A tyrosine on one strand of the target, the UPF0102 protein C5O25_11170 from Muribaculaceae, was the landmark of the binding site. The starting nanobody surrounded it with side chains from its framework and all three complementarity-determining regions (CDRs). All structures and outcomes described here came from computation, and none from experiment.

Target sequence: MATHNDIGQWGENIAREYIASKGYAIVETNARIGKKEIDIVAMHHSRIVFIEVKTRTNSDFDPLDAIDTKKIRNLTRAAEAYVRSRNIPHEVQFDIIIVSGTPHSDHTVTHYPDAFMAPLTTH

Starting nanobody: QLQLVESGGGLVQAGGSMRLSCAASGSVSGHIMGWHRQAPGKQRELVAAIFDGSKYYDDSVKGRFTISRDNTKNTVYLQMNSLKVEDTAVYYCARLDFSGSRAKIYWGQGTQVTVSS

Structure prediction before any mutation:
């Protein structure tokens, strides 16, 4: 039995199975673009979908007050670089998947498809 | 800590309309806010979400439901039109917070919506 920091990897494994069951076609996992990493790249309904996987194990971190624009900008820049480097013609979509639970318990998946748009204020 | 309080639920006839409110004790601006529902014996499912002008709707409610927010009142709304019996559920407001690869979901206590035929 693996005993390391497995919550993140377990969450990503669950998320991959979940989106496949929803008809997403996985293109790539852990895609690197420069110093950035995208958890899952998939196709769904003729869109290229960039998916961030988050885990939830109840109040085990200090809460963030908001999603800051810098984090969104970094994700959208990575997605743009990915699209450009591979000449992808499809519309872009951003999803968030939250996997709640632990590797040794039941889990639930909360999926926010199309959770945000690339901000145009990144000039 | 953060509290989310839903209101506006009740009994309504099919074809009718209802507006749910979610009053937050903290900011809704800059957060992903969602409405979820749970019918008896089913898993809780996302109905609609709003973030920074972007809105998402489940296919089952597109064209019938509208999510909106009032940042000055820290309140999120769900306008539900053309209600169907299958919309019967407990409706929960949610706020998502993130730290790195981790998330926290704040849930309200829920408000019952019952659609009669």
């Amino acid at each position: 039995m693996a005993t390391h920091n497995d919550i993140g990897q377990w969450g990503e494994n669950i998320a991959r199975e979940y989106i496949a069951s929803k008809g997403y076609a996985i293109v790539e996992t852990n895609a690197r673009i420069g110093k950035k990493e995208i958890d899952i790249v998939a196709m769904h309904h003729s869109r290229i979908v960039f998916i961030e996987v988050k885990t939830r194990t109840n109040s085990d971190f200090d809460p963030l007050d908001a999603i800051d624009t810098k984090k969104i900008r970094n994700l959208t820049r990575a997605a743009e670089a990915y699209v450009r480097s591979r000449n992808i013609p499809h519309e872009v979509q951003f999803d968030i998947i939250i996997v709640s639970g632990t590797p040794h318990s039941d889990h639930t998946v909360t999926h926010y498809p199309d959770a945000f748009m690339a901000p145009l204020t990144t000039h | 800590q953060l509290q989310l309080v839903e209101s506006g639920g009740g009994l309504v006839q099919a074809g009718g309309s209802m507006r749910l409110s979610c009053a937050a004790s903290g900011s809704v601006s800059g957060h992903i806010m969602g409405w979820h529902r749970q019918a008896p014996g089913k898993q809780r499912e996302l109905v609609a979400a709003i973030f920074d002008g972007s809105k998402y709707y489940d296919d089952s409610v597109k064209g019938r439901f509208t999510i909106s927010r009032d940042n000055t009142k820290n309140t999120v709304y769900l306008q539900m039109n053309s209600l169907k019996v299958e919309d019967t559920a407990v409706y929960y407001c949610a706020r998502l917070d993130f730290s790195g690869s981790r998330a926290k979901i704040y849930w309200g206590q829920g408000t019952q919506v019952t659609v009669s035929s």

Residues are numbered sequentially along each chain, without an antibody numbering scheme. The target's tyrosine, Y112, lay against binder I32, H36, L46, A49 and L96. CDR2 covered target I72, P113 and F116, while CDR3 paired its backbone with target T55 and rested on target K54, I96 and I98. Each trial edited the baseline, the best design up to that point.

## Trial 1: all three CDRs

The edits H31Y, D52L and L96T gave a much poorer predicted binder. Binder H31 and D52 had made no lasting contact, whereas L96 had rested against target I98 and Y112. The variant could not be placed reliably on the target, so the three effects could not be separated. The starting design remained the baseline.

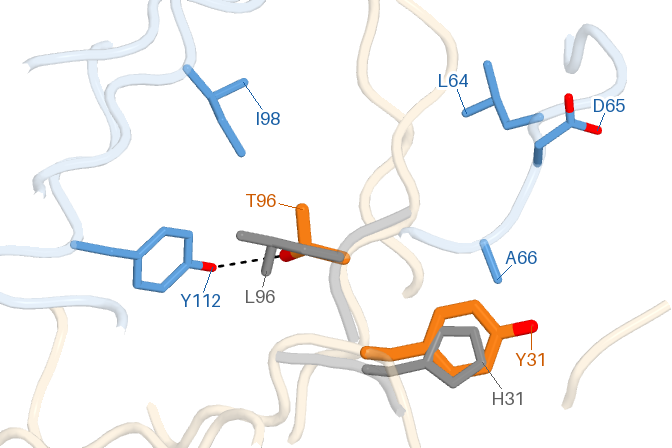
L96T and H31Y near target D65, A66, I98 and Y112, with old side chains gray, new ones orange and target residues blue. The close-ups each come from a single predicted structure, whose polar contacts are dashed; only those that persist from model to model count as bonds in the text.

## Trial 2: CDR2 and CDR3

With F51Y, S54N and R102S, predicted affinity was essentially unchanged. Binder Y51 kept target I72 and F116 and added I67, while N54 hydrogen-bonded to the target backbone at D114 instead of M117. S102 gave up the arginine's salt bridge to target D60 and its packing against F61. Either those contacts mattered little or the other edits compensated. None was kept.

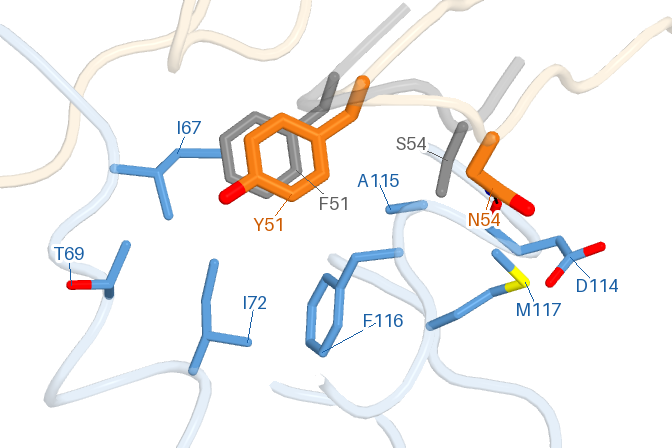
F51Y and S54N beside target I67, I72, D114, F116 and M117.

## Trial 3: CDR1 and CDR2

Combining H31R, F51Y and G53D increased predicted affinity. Where histidine had lacked a steady partner, binder R31 hydrogen-bonded to the backbone of target A66. Y51 retained the packing against target I72 and F116, D53 only grazed target M117, and binder I105 gained target T110. The new hydrogen bond was a plausible source of the gain, although no edit was isolated. All three entered the baseline.

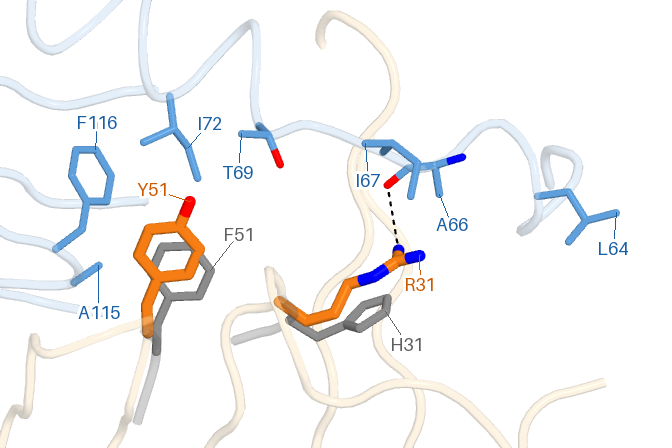
F51Y and H31R with target A66, I72 and F116.

## Trial 4: CDR2 and CDR3

The set D53M, S54A and S101Y was predicted to be severely damaging and was discarded. Binder S54 had hydrogen-bonded to the backbone of target M117, which an alanine side chain cannot do. S101 had paired with target T55 through its main chain, a bond that tyrosine could in principle retain. With no dependable model of the complex, the cause stayed open.

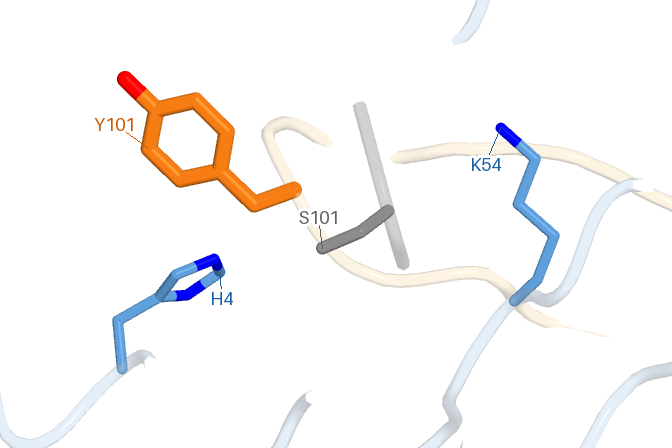
S101Y laid onto the baseline pose, near target H4 and K54.

## Trial 5: CDR1 and CDR3

A variant carrying G30L, A94L and A103T was expected to be a far weaker binder. Each edit enlarged a small residue. Binder G30 had no regular partner and A94 just brushed target Y112, but A103 sat against target K54 and I98 while pairing with the T55 backbone. A branched threonine might have crowded that pairing, although no reliable structure emerged to confirm it. The baseline stood.

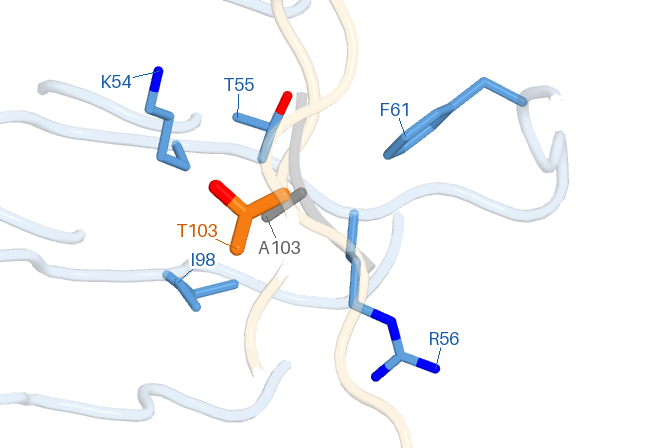
A103T laid onto the baseline pose, among target K54, T55, R56 and I98.

## Trial 6: CDR3

Predicted affinity fell sharply after D97S, F98I and I105T. In the baseline, binder D97 had touched target F61 and A66, F98 had lain against K54, D68 and I96, and I105 against R56, I98 and T110. Shrinking two hydrophobic side chains may have removed too much of the cover over the target's strands. The variant had no trustworthy placement and was dropped.

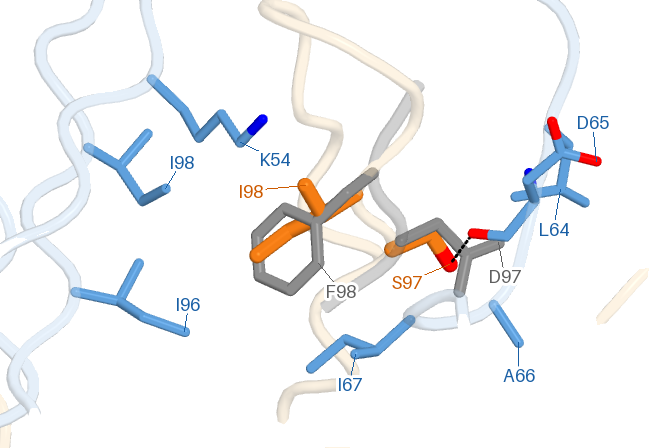
F98I and D97S near target K54, A66, I67 and I96.

## Trial 7: CDR2 and CDR3

K55L, D97S and I105T together made a much poorer predicted binder, with no settled position on the target. Binder K55 had not engaged the target consistently. Because binder F98 was intact this time, its replacement was not required for a large loss. Suspicion fell on the shared edits, D97S and I105T, though K55L could have done separate harm. Nothing was carried forward.

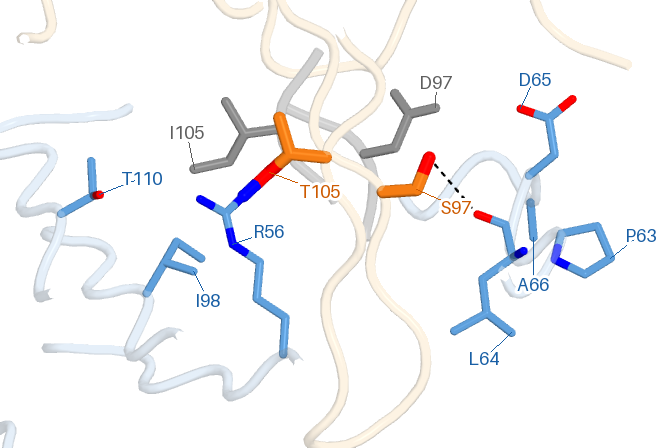
I105T and D97S with target R56, A66, I98 and T110.

## Trial 8: CDR2 and CDR3

The combination of Y51F, L96T and D97S was predicted to be advantageous and became the baseline. Binder T96 lost the leucine's contact with target I98, but both packed against Y112 and hydrogen-bonded to it. S97 exchanged the aspartate's packing for a hydrogen bond to the backbone of target D65, and the restored F51 added target I67. Elsewhere, binder G30 gained a main-chain bond with I67, while S54 loosened its hold on target F116 and M117.

L96T and D97S were therefore acceptable in this setting, which made I105T a likelier contributor to the preceding two losses.

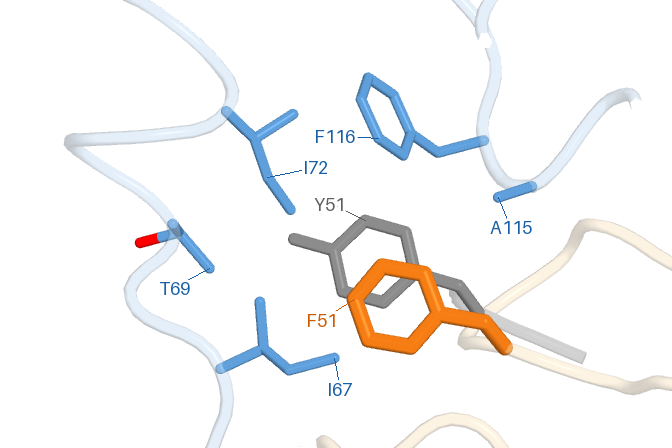
Y51F beside target I67, I72 and F116.

## Trial 9: CDR3

Introducing F98I, R102S and A103Y greatly decreased predicted affinity. The nanobody shifted, and none of the edited residues held a steady contact. Binder F98's packing against target K54, I67 and I96 was gone, as was A103's backbone pairing with target T55 and T57. Even binder A49 left target Y112. Since R102S had been tolerated in trial 2, the lost ring at 98 or the added bulk at 103 seemed the more probable cause. The edits were rejected.

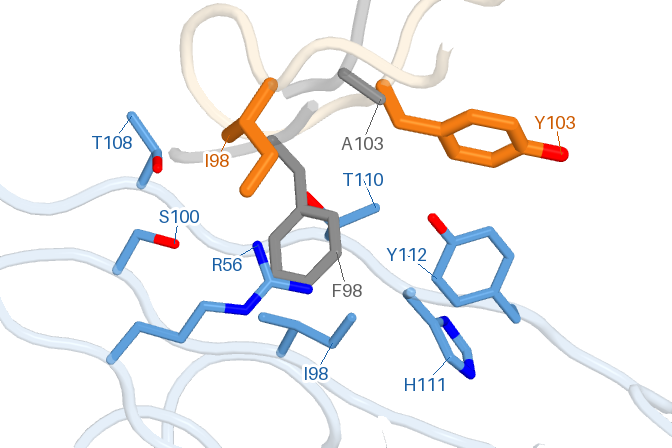
A103Y and F98I, with the old binder laid onto the new pose, near target R56, I98, T110 and Y112.

## Trial 10: CDR2 and CDR3

The edits S54V, Y56K and T96F were predicted to be highly damaging and were not kept. Binder S54 had been only lightly engaged, but Y56 had leaned on target P113 and T96 had hydrogen-bonded to target Y112. Phenylalanine lacks that hydroxyl and needs more room, while lysine offers proline no flat ring to rest on. Either might explain why no convincing complex was found.

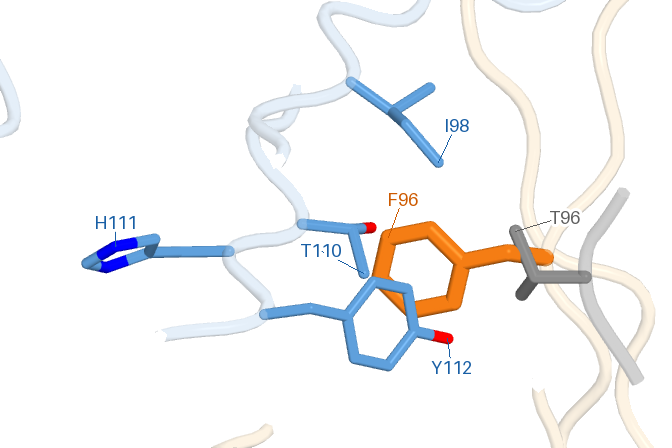
T96F laid onto the baseline pose, beside target I98 and Y112.

## Trial 11: CDR1

G30I alone produced a far poorer predicted binder, which could not be positioned with confidence. Binder G30 had formed a main-chain hydrogen bond with target I67. Glycine permits backbone angles that are difficult for a branched residue, so the loop probably depended on that freedom. The same reasoning fitted G30L in trial 5. Glycine stayed.

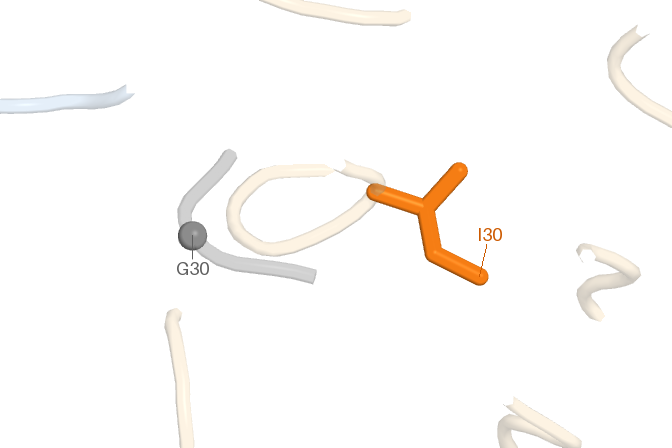
G30I laid onto the baseline pose, with no target residue close enough to be drawn.

## Trial 12: CDR3

S101Q was predicted to be tolerated, with no clear gain or loss. Binder Q101 kept the serine's hydrogen bonds to target T55, presumably because they used the binder's main chain. Elsewhere, binder S54 regained its bond to target M117, and S97 lost its bond to target D65. The baseline retained serine.

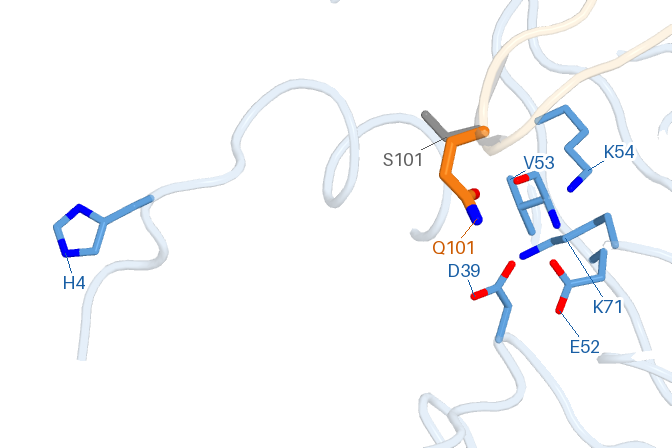
S101Q near target H4, E52, V53 and K54.

## Trial 13: CDR3

With A103L, K104R and I105Y, the nanobody was expected to be a much weaker binder. Binder A103 and I105 had both rested on target I98, and K104 on target F61. Larger side chains may have pushed CDR3 away from its backbone partner, target T55, but the model was too uncertain to show this. Every enlargement of A103 had accompanied a large loss, though always alongside other edits. The baseline was unchanged.

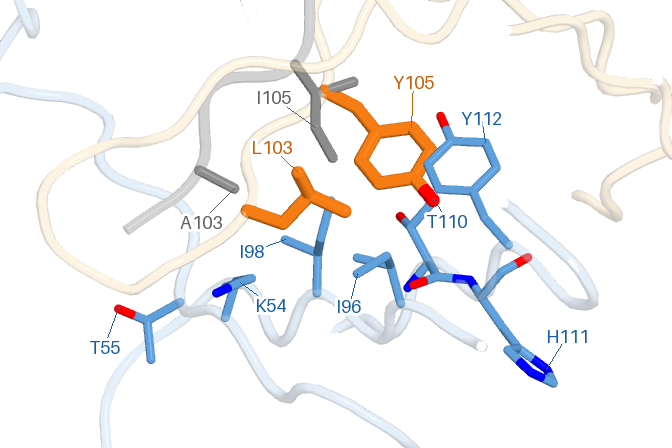
A103L and I105Y laid onto the baseline pose, near target K54, T55, I98 and T110.

## Trial 14: CDR2

The single edit Y56F caused a steep decrease in predicted affinity and was set aside. Binder Y56 had packed against target P113, and phenylalanine preserves the ring, yet the variant found no reliable placement. The hydroxyl apparently mattered, for a reason the contacts did not reveal.

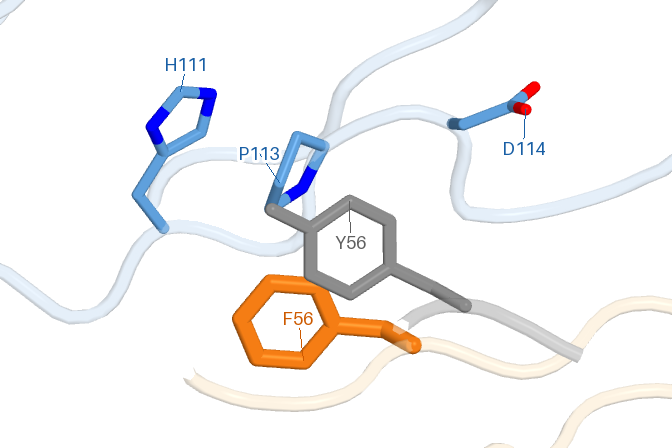
Y56F beside target H111, P113 and D114.

## Trial 15: CDR1

R31Y yielded a better predicted binder and was adopted. Binder R31 had formed a salt bridge with target D65 and a hydrogen bond to its backbone. Y31 gave these up, still lay against D65 and A66, and bonded to the A66 backbone instead. Binder S54 recovered its bond to target M117, and F98 took over target I72 from F51.

A polar ring appeared to suit this target loop better than a positive charge. With Y31 and T96 both now accepted, D52L became the leading suspect in trial 1, although the backgrounds differed.

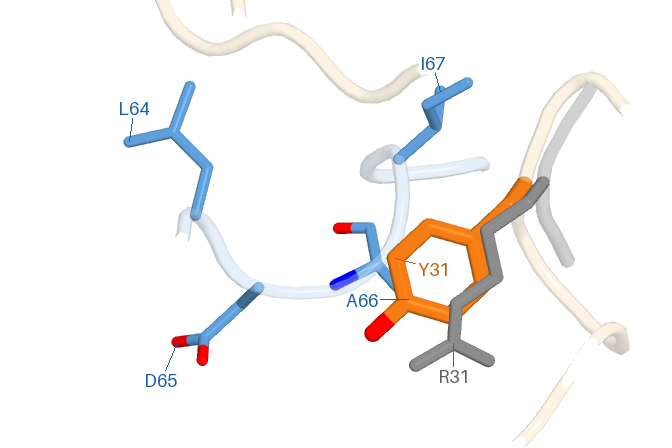
R31Y against target L64, D65, A66 and I67.

## Trial 16: CDR3

The reversion T96L decreased predicted affinity, so threonine was retained. Binder L96 regained contact with target I98 and still touched Y112, but lost the hydrogen bond to it. This isolated comparison suggested that a polar partner for the tyrosine was worth more than the extra hydrophobic packing.

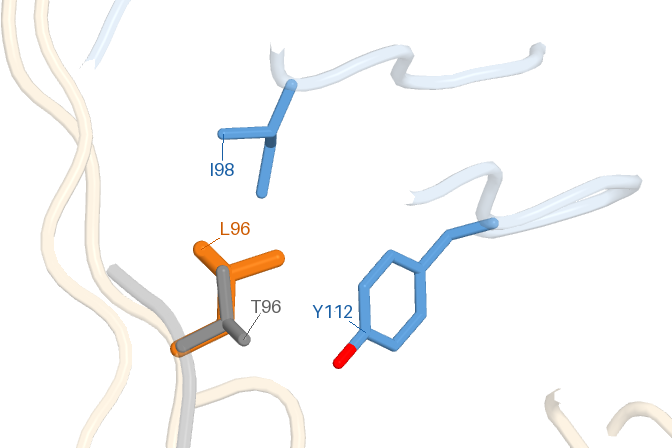
T96L beside target I98 and Y112.

## The resulting design

The best design was that of trial 15, a far better predicted binder than the start. It differed from the start by H31Y, G53D, L96T and D97S, and its interface was modelled with confidence.

Final nanobody: QLQLVESGGGLVQAGGSMRLSCAASGSVSGYIMGWHRQAPGKQRELVAAIFDDSKYYDDSVKGRFTISRDNTKNTVYLQMNSLKVEDTAVYYCARTSFSGSRAKIYWGQGTQVTVSS

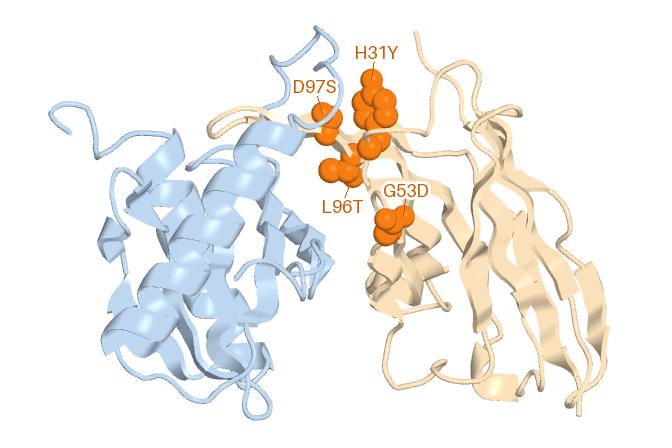
The final complex, with the target pale blue, the binder pale orange and side chains that differ from the start as orange spheres.

## What the target wanted

The predictions favored enclosing target Y112 with binder I32, L46 and A49 while offering it hydrogen bonds from H36 and T96. Along the target loop from D65 to I67, they favored glycine at binder position 30, tyrosine at 31 and, less certainly, serine at 97, each bonded to the target backbone. In CDR2, either phenylalanine or tyrosine at 51 served to cover target F116, but position 56, against target P113, strongly preferred tyrosine to phenylalanine.

Across the target's strands, the favored CDR3 combined backbone pairing to target T55 with an aromatic F98, a small A103 and an aliphatic I105, though the evidence for these three came from combined edits. Binder positions 101 and 102 allowed some polar substitution. The clearest changes to avoid were a bulky residue at 30 and loss of the hydroxyl at 56 or 96. More tentatively, the predictions also argued against enlarging binder A103 or replacing D52, F98 or I105.